Side-chain swaps in a nanobody designed against a bacterial VOC domain-containing protein

Target, a bacterial VOC domain-containing protein: MNDEIKIKMYSFTLDCKDPHALAKFYAALLNWEAKVINEDWAYVLAPGKKQGQYPCLLFQRNPEFVPPVWPEEPGAQQQMAHLDFAVNDLEKAVQHAIQCGAKVSEKQFSDEWTVMFDPAGHPFCLCEMKSLIESDSFALL

Starting nanobody: QVQLQESGGGLVQAGGSLRLSCAVSGIDIEVADLYWYRQAPGKQRELVAIIDEDFDTEYADSAKGRFTISRDNTKNTVYLQMDNLKPEDTAVYYCNARVLRFSYWGQGTQVTVSS

Predicted structure:
Amino acid sequence: MNDEIKIKMYSFTLDCKDPHALAKFYAALLNWEAKVINEDWAYVLAPGKKQGQYPCLLFQRNPEFVPPVWPEEPGAQQQMAHLDFAVNDLEKAVQHAIQCGAKVSEKQFSDEWTVMFDPAGHPFCLCEMKSLIESDSFALL
Amino acid sequence: QVQLQESGGGLVQAGGSLRLSCAVSGIDIEVADLYWYRQAPGKQRELVAIIDEDFDTEYADSAKGRFTISRDNTKNTVYLQMDNLKPEDTAVYYCNARVLRFSYWGQGTQVTVSS
């Protein structure tokens, strides 16, 4: 009787040469659990969630992966998408990310977020959003 | 390369028991949800039992009280204990492992229950 179309975001996938190593980085960064599927796939899942209950980060092995160049340069590999993470204390979050293996971009365009690179070379942002991250409201999902 | 291999099928008289095993290689089943399905001749494949990565289980109505799914993550193996078997349980039994979008199937093992 009910033919309603339902769509749910279940993952965001990043290409890399070494998905197991990249999963370890994001698990440490987010305090999430890293899980290995096989040589080509790994993912991270929020603690206490079953697969499918909460979106995960999924890492796909690509032996020919070429990291993006950011900020963009004509003719170079562009980023197609990036992750934004809300943090409660930007300076402490940046130091935590460095300890996990991230690098800080030499180019920055705001005092309210910091562009980082993960160990595979993907740009990502740490964004100070203390009000959001300390809210007890999950309706923002 | 992920492979699933069922074993333990065979011919058994009604009221008897069988224990099916599914040995998994190529992935660590700790991260997987595991399933048993069955398909009788001329019928659609149907779910029999589920055990997820947290060891929570669910059963089809036809299996409740008679069948028990279990997993041994250290042996990378999932099991189906089938008790009080009936001729209606005759089917090819398949194990299935699912991790996110990835679904892996065995080739099946025949269970035949004679009256």

The site combines a largely hydrophobic patch on the target's strands (Ile37, Trp41, Tyr43, Cys56, Leu58) with nearby Lys35 and the loop residues Tyr10, Lys50 and Gln51. The nanobody's CDR3 covers the patch, the acidic CDR2 faces the lysines, and CDR1 touches Lys35 and Gln51. Both chains are numbered sequentially, and every swap is in the nanobody. All structures and binding changes here are computed predictions, not experimental observations.

Trial 1 puts leucine in place of Ile27, glutamate in place of Asp56 and valine in place of Leu100, and predicted binding takes a step backward. In the starting design, Ile27 grazes target Ile37, Asp56 forms a salt bridge with target Lys50, and Leu100 lies against target Tyr43, Cys56 and Leu58. Although the swaps are conservative, the variant has no reliable modelled position, so its contacts are unknown.

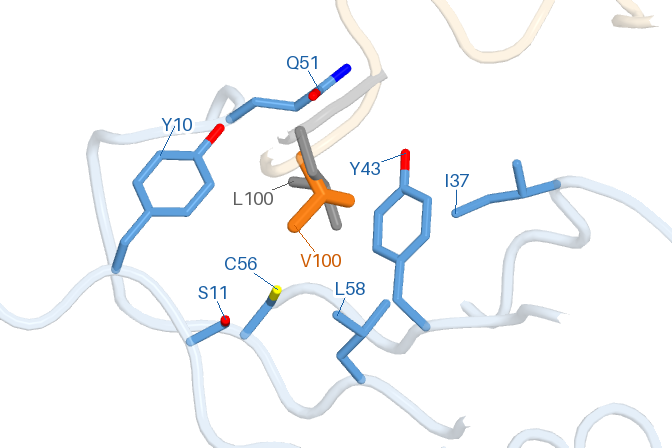
Valine (orange) in place of Leu100 (gray), with target residues including Tyr43, Cys56 and Leu58 in blue. Each close-up shows one of several predicted models, with close polar atoms joined by dashes; the text follows the consensus of the predictions, so the two can differ.

Trial 2 pairs arginine in place of Ile27 with valine in place of Leu100, and the modelled interaction weakens. Arginine brings a charge near hydrophobic target Ile37, while valine shortens the side chain on the patch. Either might matter, but the complex is too uncertain to tell.

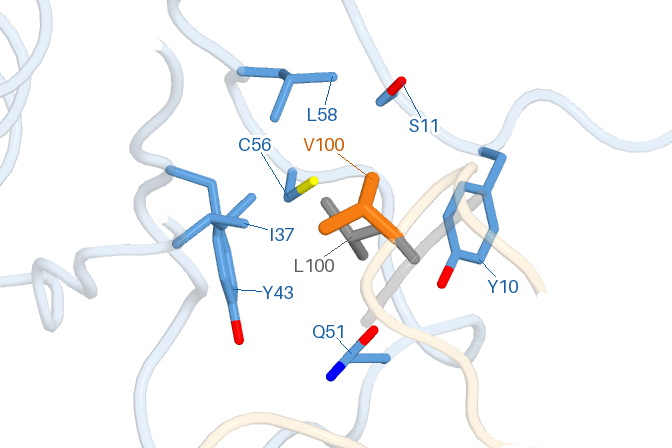
Valine in place of Leu100, near target Tyr43, Gln51 and Leu58.

Trial 3, with glutamate in place of Asp28 and valine in place of Leu100, lowers predicted binding. Asp28, in CDR1, has no stable target contact to lose, and the variant cannot be placed reliably. Valine is common to the variants so far, but is never tested alone.

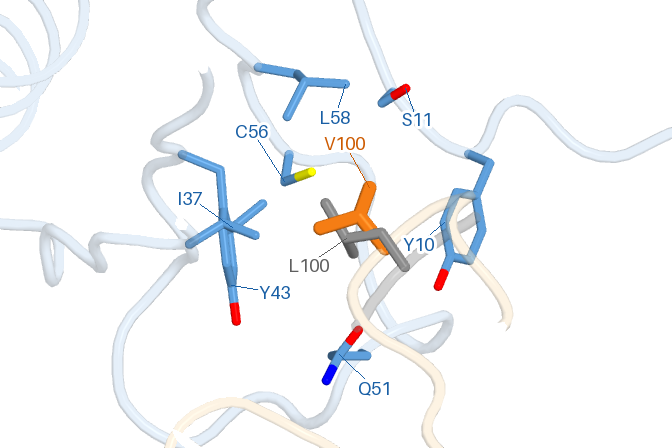
Valine in place of Leu100, beside target Tyr10, Tyr43 and Cys56.

Trial 4 puts tyrosine in place of Asp56, methionine in place of Leu100, phenylalanine in place of Arg101 and isoleucine in place of Phe102. Predicted affinity is compromised. The swaps remove the charge facing target Lys50, the arginine that hydrogen-bonds to target Tyr10, and the ring resting on target Ile37 and Trp41. No dependable structure shows what replaces those contacts.

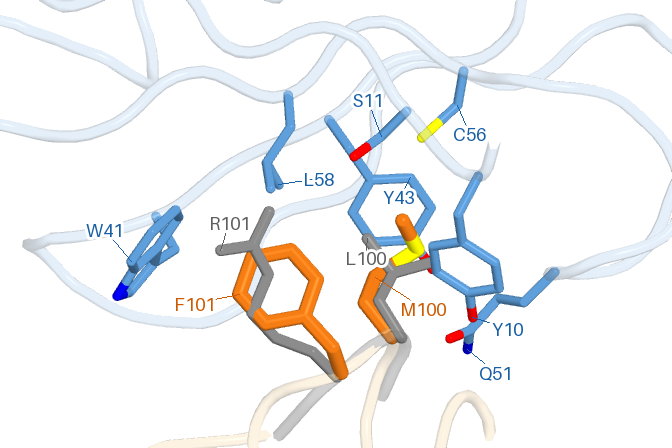
Methionine in place of Leu100 and phenylalanine in place of Arg101, near target Tyr10, Tyr43 and Leu58.

Trial 5, with asparagine in place of Leu100 and lysine in place of Arg101, looks like a worse binder in the model. A polar amide plausibly suits the hydrophobic patch less than leucine, and lysine may not reproduce arginine's contact with target Tyr10. The binding position is again unresolved.

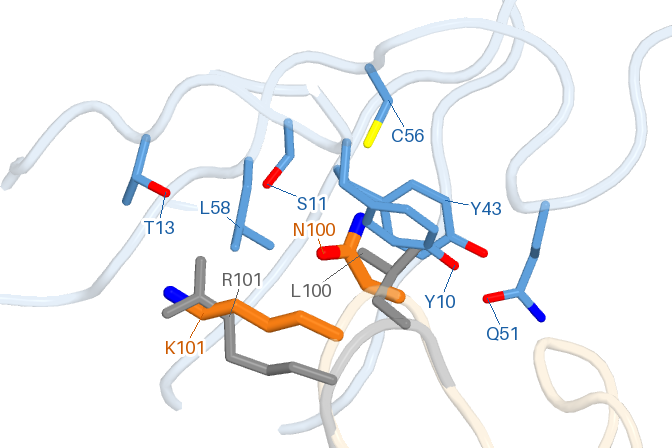
Asparagine in place of Leu100 and lysine in place of Arg101, near target Tyr10, Tyr43 and Cys56.

Trial 6 puts proline in place of Asp33, phenylalanine in place of Asp56 and serine in place of Arg98, and is a predicted setback. Asp33 and the Arg98 backbone originally hydrogen-bond to target Gln51. Proline lacks aspartate's bonding group, and phenylalanine cannot form a salt bridge with target Lys50. These are possible causes only, as no trustworthy complex emerges.

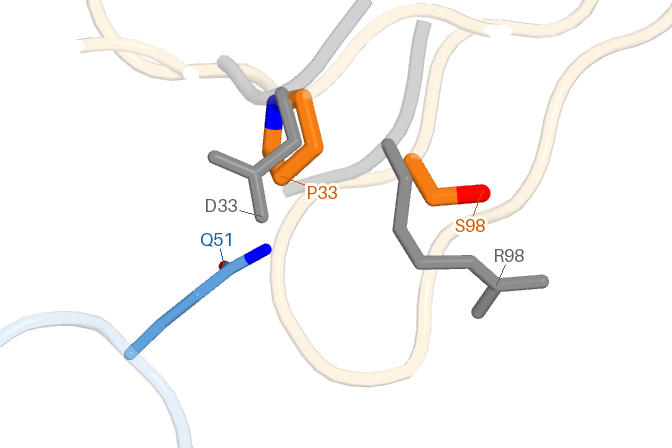
Proline in place of Asp33 and serine in place of Arg98, with target Gln51.

Trial 7 puts glutamate in place of Asp52, valine in place of Leu100 and leucine in place of Phe102, and the modelled interaction strengthens. Glu52 keeps the salt bridge to target Lys50. Val100 retains leucine's hydrophobic contacts and backbone hydrogen bond to target Gln51, and its backbone also bonds to target Tyr10. Leu102 rests on target Trp41, while Ile27 and Arg101 gain contact with target Asn38 and Leu58, respectively.

Smaller side chains may let CDR3 settle more closely, but no single swap can be credited. Valine at 100, present in earlier losing variants, is evidently acceptable in this company. All three swaps carry forward into the best design so far.

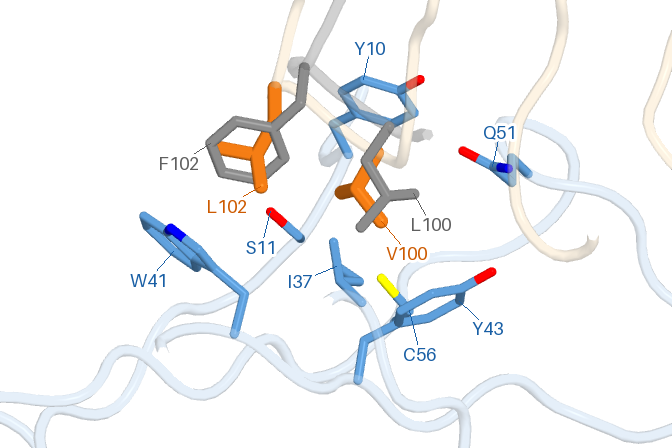
Valine in place of Leu100 and leucine in place of Phe102, near target Tyr10, Trp41 and Tyr43.

Trial 8, with arginine in place of Glu52, glycine in place of Asp56 and asparagine in place of Arg101, sharply weakens predicted binding. Two acids paired with target Lys50 disappear, one replaced by a positive charge likely to repel it. Asparagine also offers less nonpolar surface to target Tyr10 and Leu58. The variant's placement is too uncertain to confirm either explanation.

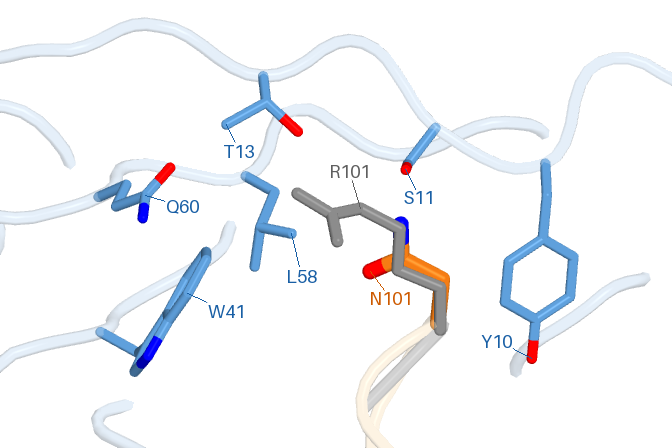
Asparagine in place of Arg101, near target Tyr10, Trp41 and Leu58.

Trial 9 puts asparagine in place of Asp28, phenylalanine in place of Ile29, glutamate in place of Asp56 and isoleucine in place of Arg101. Predicted affinity is greatly improved. Where Asp28 only brushes target Ile37, Asn28 lies against it, pairs with it backbone to backbone, and hydrogen-bonds to the backbone of target Val36. Ile101 covers target Tyr10 and Leu58 as arginine does, but without a charge. Phe29, like Ile29, makes no lasting contact.

Glu56 now only grazes target Lys50, and Glu53 loses its salt bridge to target Lys35. Val100 trades its hydrogen bond to target Tyr10 for packing, and Ile27 leaves target Asn38. The new strand pairing and a more hydrophobic CDR3 plausibly outweigh these losses. All four swaps carry forward.

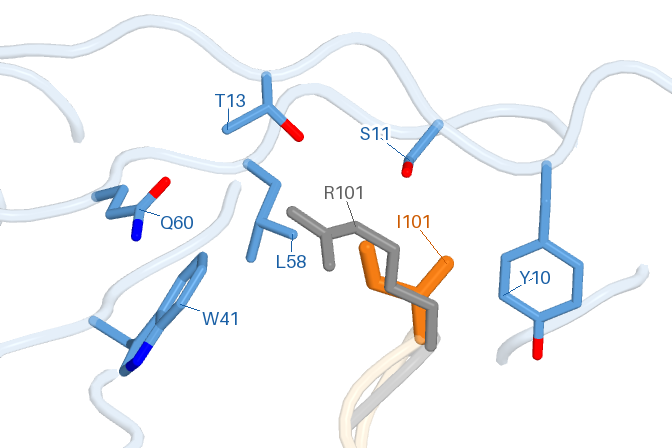
Isoleucine in place of Arg101, near target Tyr10, Trp41 and Leu58.

Trial 10, with tyrosine in place of Val99 and isoleucine in place of Leu102, is expected to bind less well than the best design so far. Tyr99 touches the same target residues as valine, Ile37 and Tyr43, while Ile102 keeps target Trp41 but exchanges Ile37 for Leu58. Asp33 gains a hydrogen bond to target Gln51, but Val100 leaves target Leu58, and the backbone bonds from Gly26 to target Asn38 and Val31 to target Gln51 vanish. The larger ring may displace the loops.

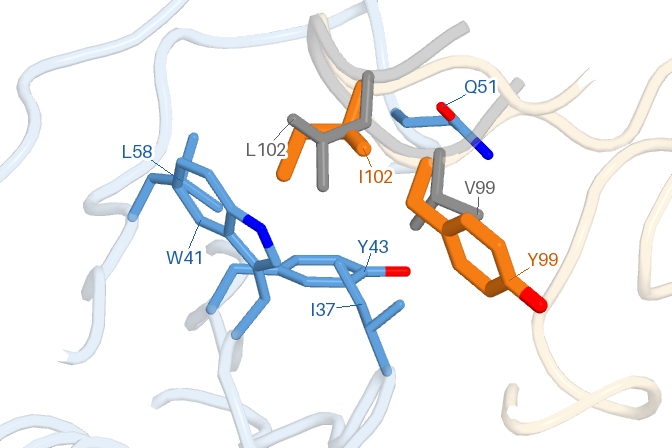
Tyrosine in place of Val99 and isoleucine in place of Leu102, near target Ile37, Trp41 and Tyr43.

Trial 11 puts asparagine in place of Val31, tryptophan in place of Ile101 and glutamate in place of Leu102, and predicted binding falls a long way. Val31 bonds to target Gln51 through its backbone, which asparagine could in principle also do. Tryptophan may crowd target Tyr10 and Leu58, and glutamate brings a charge to target Ile37 and Trp41. Without a credible complex, these remain inferences.

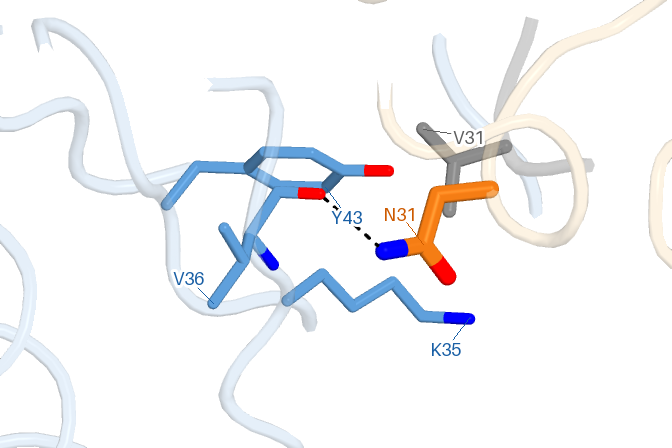
Asparagine in place of Val31, near target Lys35, Val36 and Tyr43.

Trial 12 puts serine in place of Asn28, valine in place of Leu102 and arginine in place of Tyr104, and the modelled interaction is much weaker. Ser28 keeps the bonds to the target strand and adds one to Ile37, Val102 still touches target Ile37 and Trp41, and neither residue at 104 makes a stable contact. Ile101 loses target Tyr10, and hydrogen bonding to target Gln51 shifts from Val31 to Asp33 and Arg98. These changes do not readily explain so large a drop.

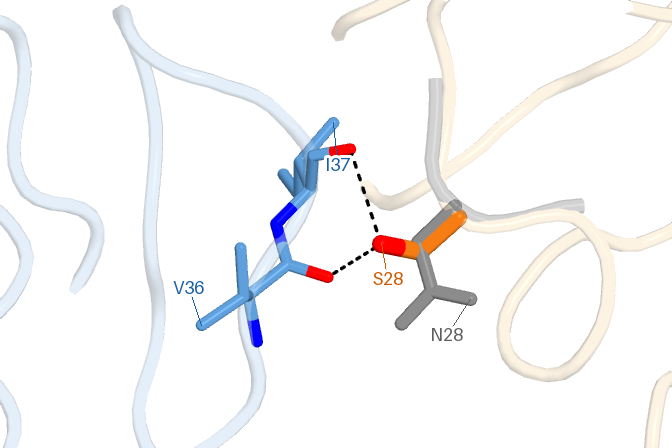
Serine in place of Asn28, beside target Val36 and Ile37.

Trial 13, with leucine in place of Ile27 and leucine in place of Ala32, strengthens predicted binding. Ile27 rests on target Ile37, whereas Leu27 only skims target Ile37 and Asn38, and position 32 has no stable contact before or after. The contacts do not account for the gain, which might arise from the shape of CDR1. Both swaps carry forward.

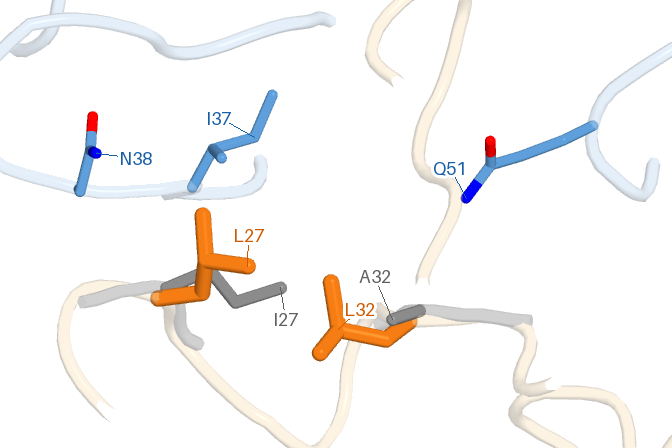
Leucine in place of both Ile27 and Ala32, with target Ile37, Asn38 and Gln51.

Trial 14 puts glutamine in place of Val100, leucine in place of Ile101 and phenylalanine in place of Leu102. Predicted affinity declines. Gln100 keeps the backbone bond to target Gln51 but loses target Cys56, and Leu101 loses target Leu58. Phe102 touches the same residues as leucine, while Gly26 no longer bonds to target Asn38. Poorer coverage of the hydrophobic patch is a plausible cause.

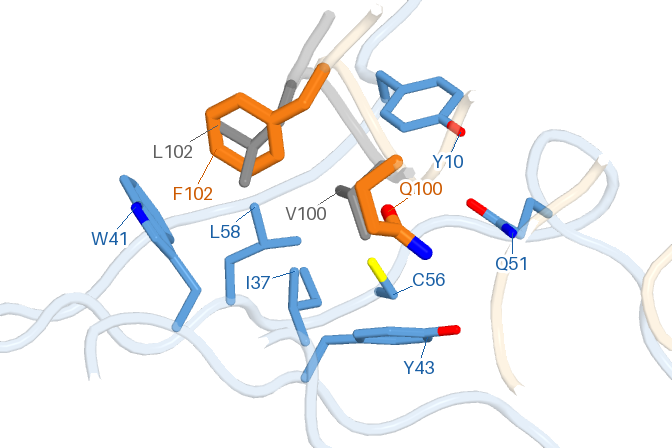
Glutamine in place of Val100 and phenylalanine in place of Leu102, near target Trp41, Tyr43 and Cys56.

Trial 15, with threonine in place of Asp54 and leucine in place of Val100, is a weaker predicted binder than the best design so far. Thr54 loses the salt bridge to target Lys50, and Val31 comes away from target Lys35. Leu100 keeps valine's contacts and also leans on target Gln51. The missing charge pair is the more evident cost, though the swaps are not tested separately.

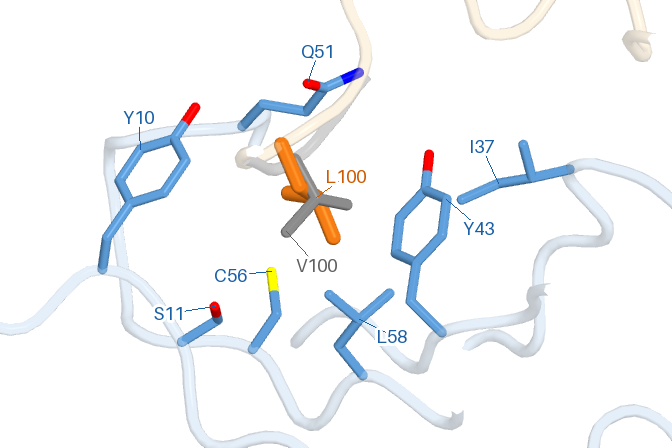
Leucine in place of Val100, near target Tyr43, Gln51, Cys56 and Leu58.

The best design overall comes from trial 13 and is predicted to bind far better than the start, with a confidently modelled interface. It carries Leu27, Asn28, Phe29, Leu32, Glu52, Glu56, Val100, Ile101 and Leu102.

Final nanobody: QVQLQESGGGLVQAGGSLRLSCAVSGLNFEVLDLYWYRQAPGKQRELVAIIEEDFETEYADSAKGRFTISRDNTKNTVYLQMDNLKPEDTAVYYCNARVVILSYWGQGTQVTVSS

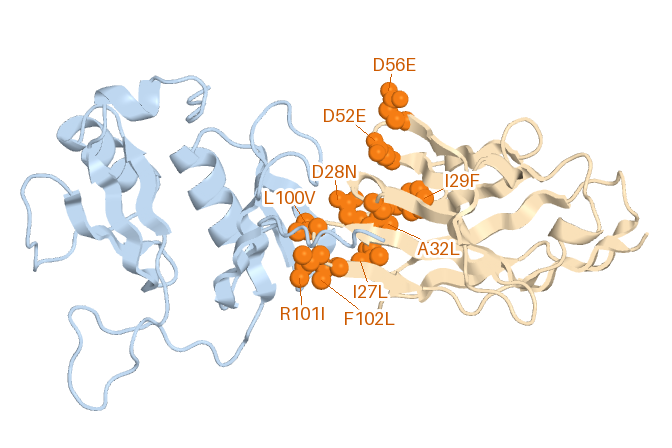
The final complex, with the target in pale blue, the nanobody in pale orange and side chains that differ from the start as orange spheres.

Against this target, the predictions favor modestly sized aliphatic side chains in CDR3: Val99 on target Ile37 and Tyr43, Val100 on target Tyr10, Tyr43, Cys56 and Leu58, Ile101 on target Tyr10 and Leu58, and Leu102 on target Ile37 and Trp41. They favor acids at 52 and 54 to pair with target Lys50, and a neutral polar asparagine at 28 along the target's Val36 and Ile37 backbone. Backbone hydrogen bonds from Gly26 to target Asn38, and from Val31 and Val100 to target Gln51, complete the interface.

The predictions disfavor combinations that introduce bulky rings or polar groups at positions 99 to 102, or that remove or reverse the negative charge facing target Lys50. Because every trial combines swaps, these preferences apply more securely to the combinations than to any single residue.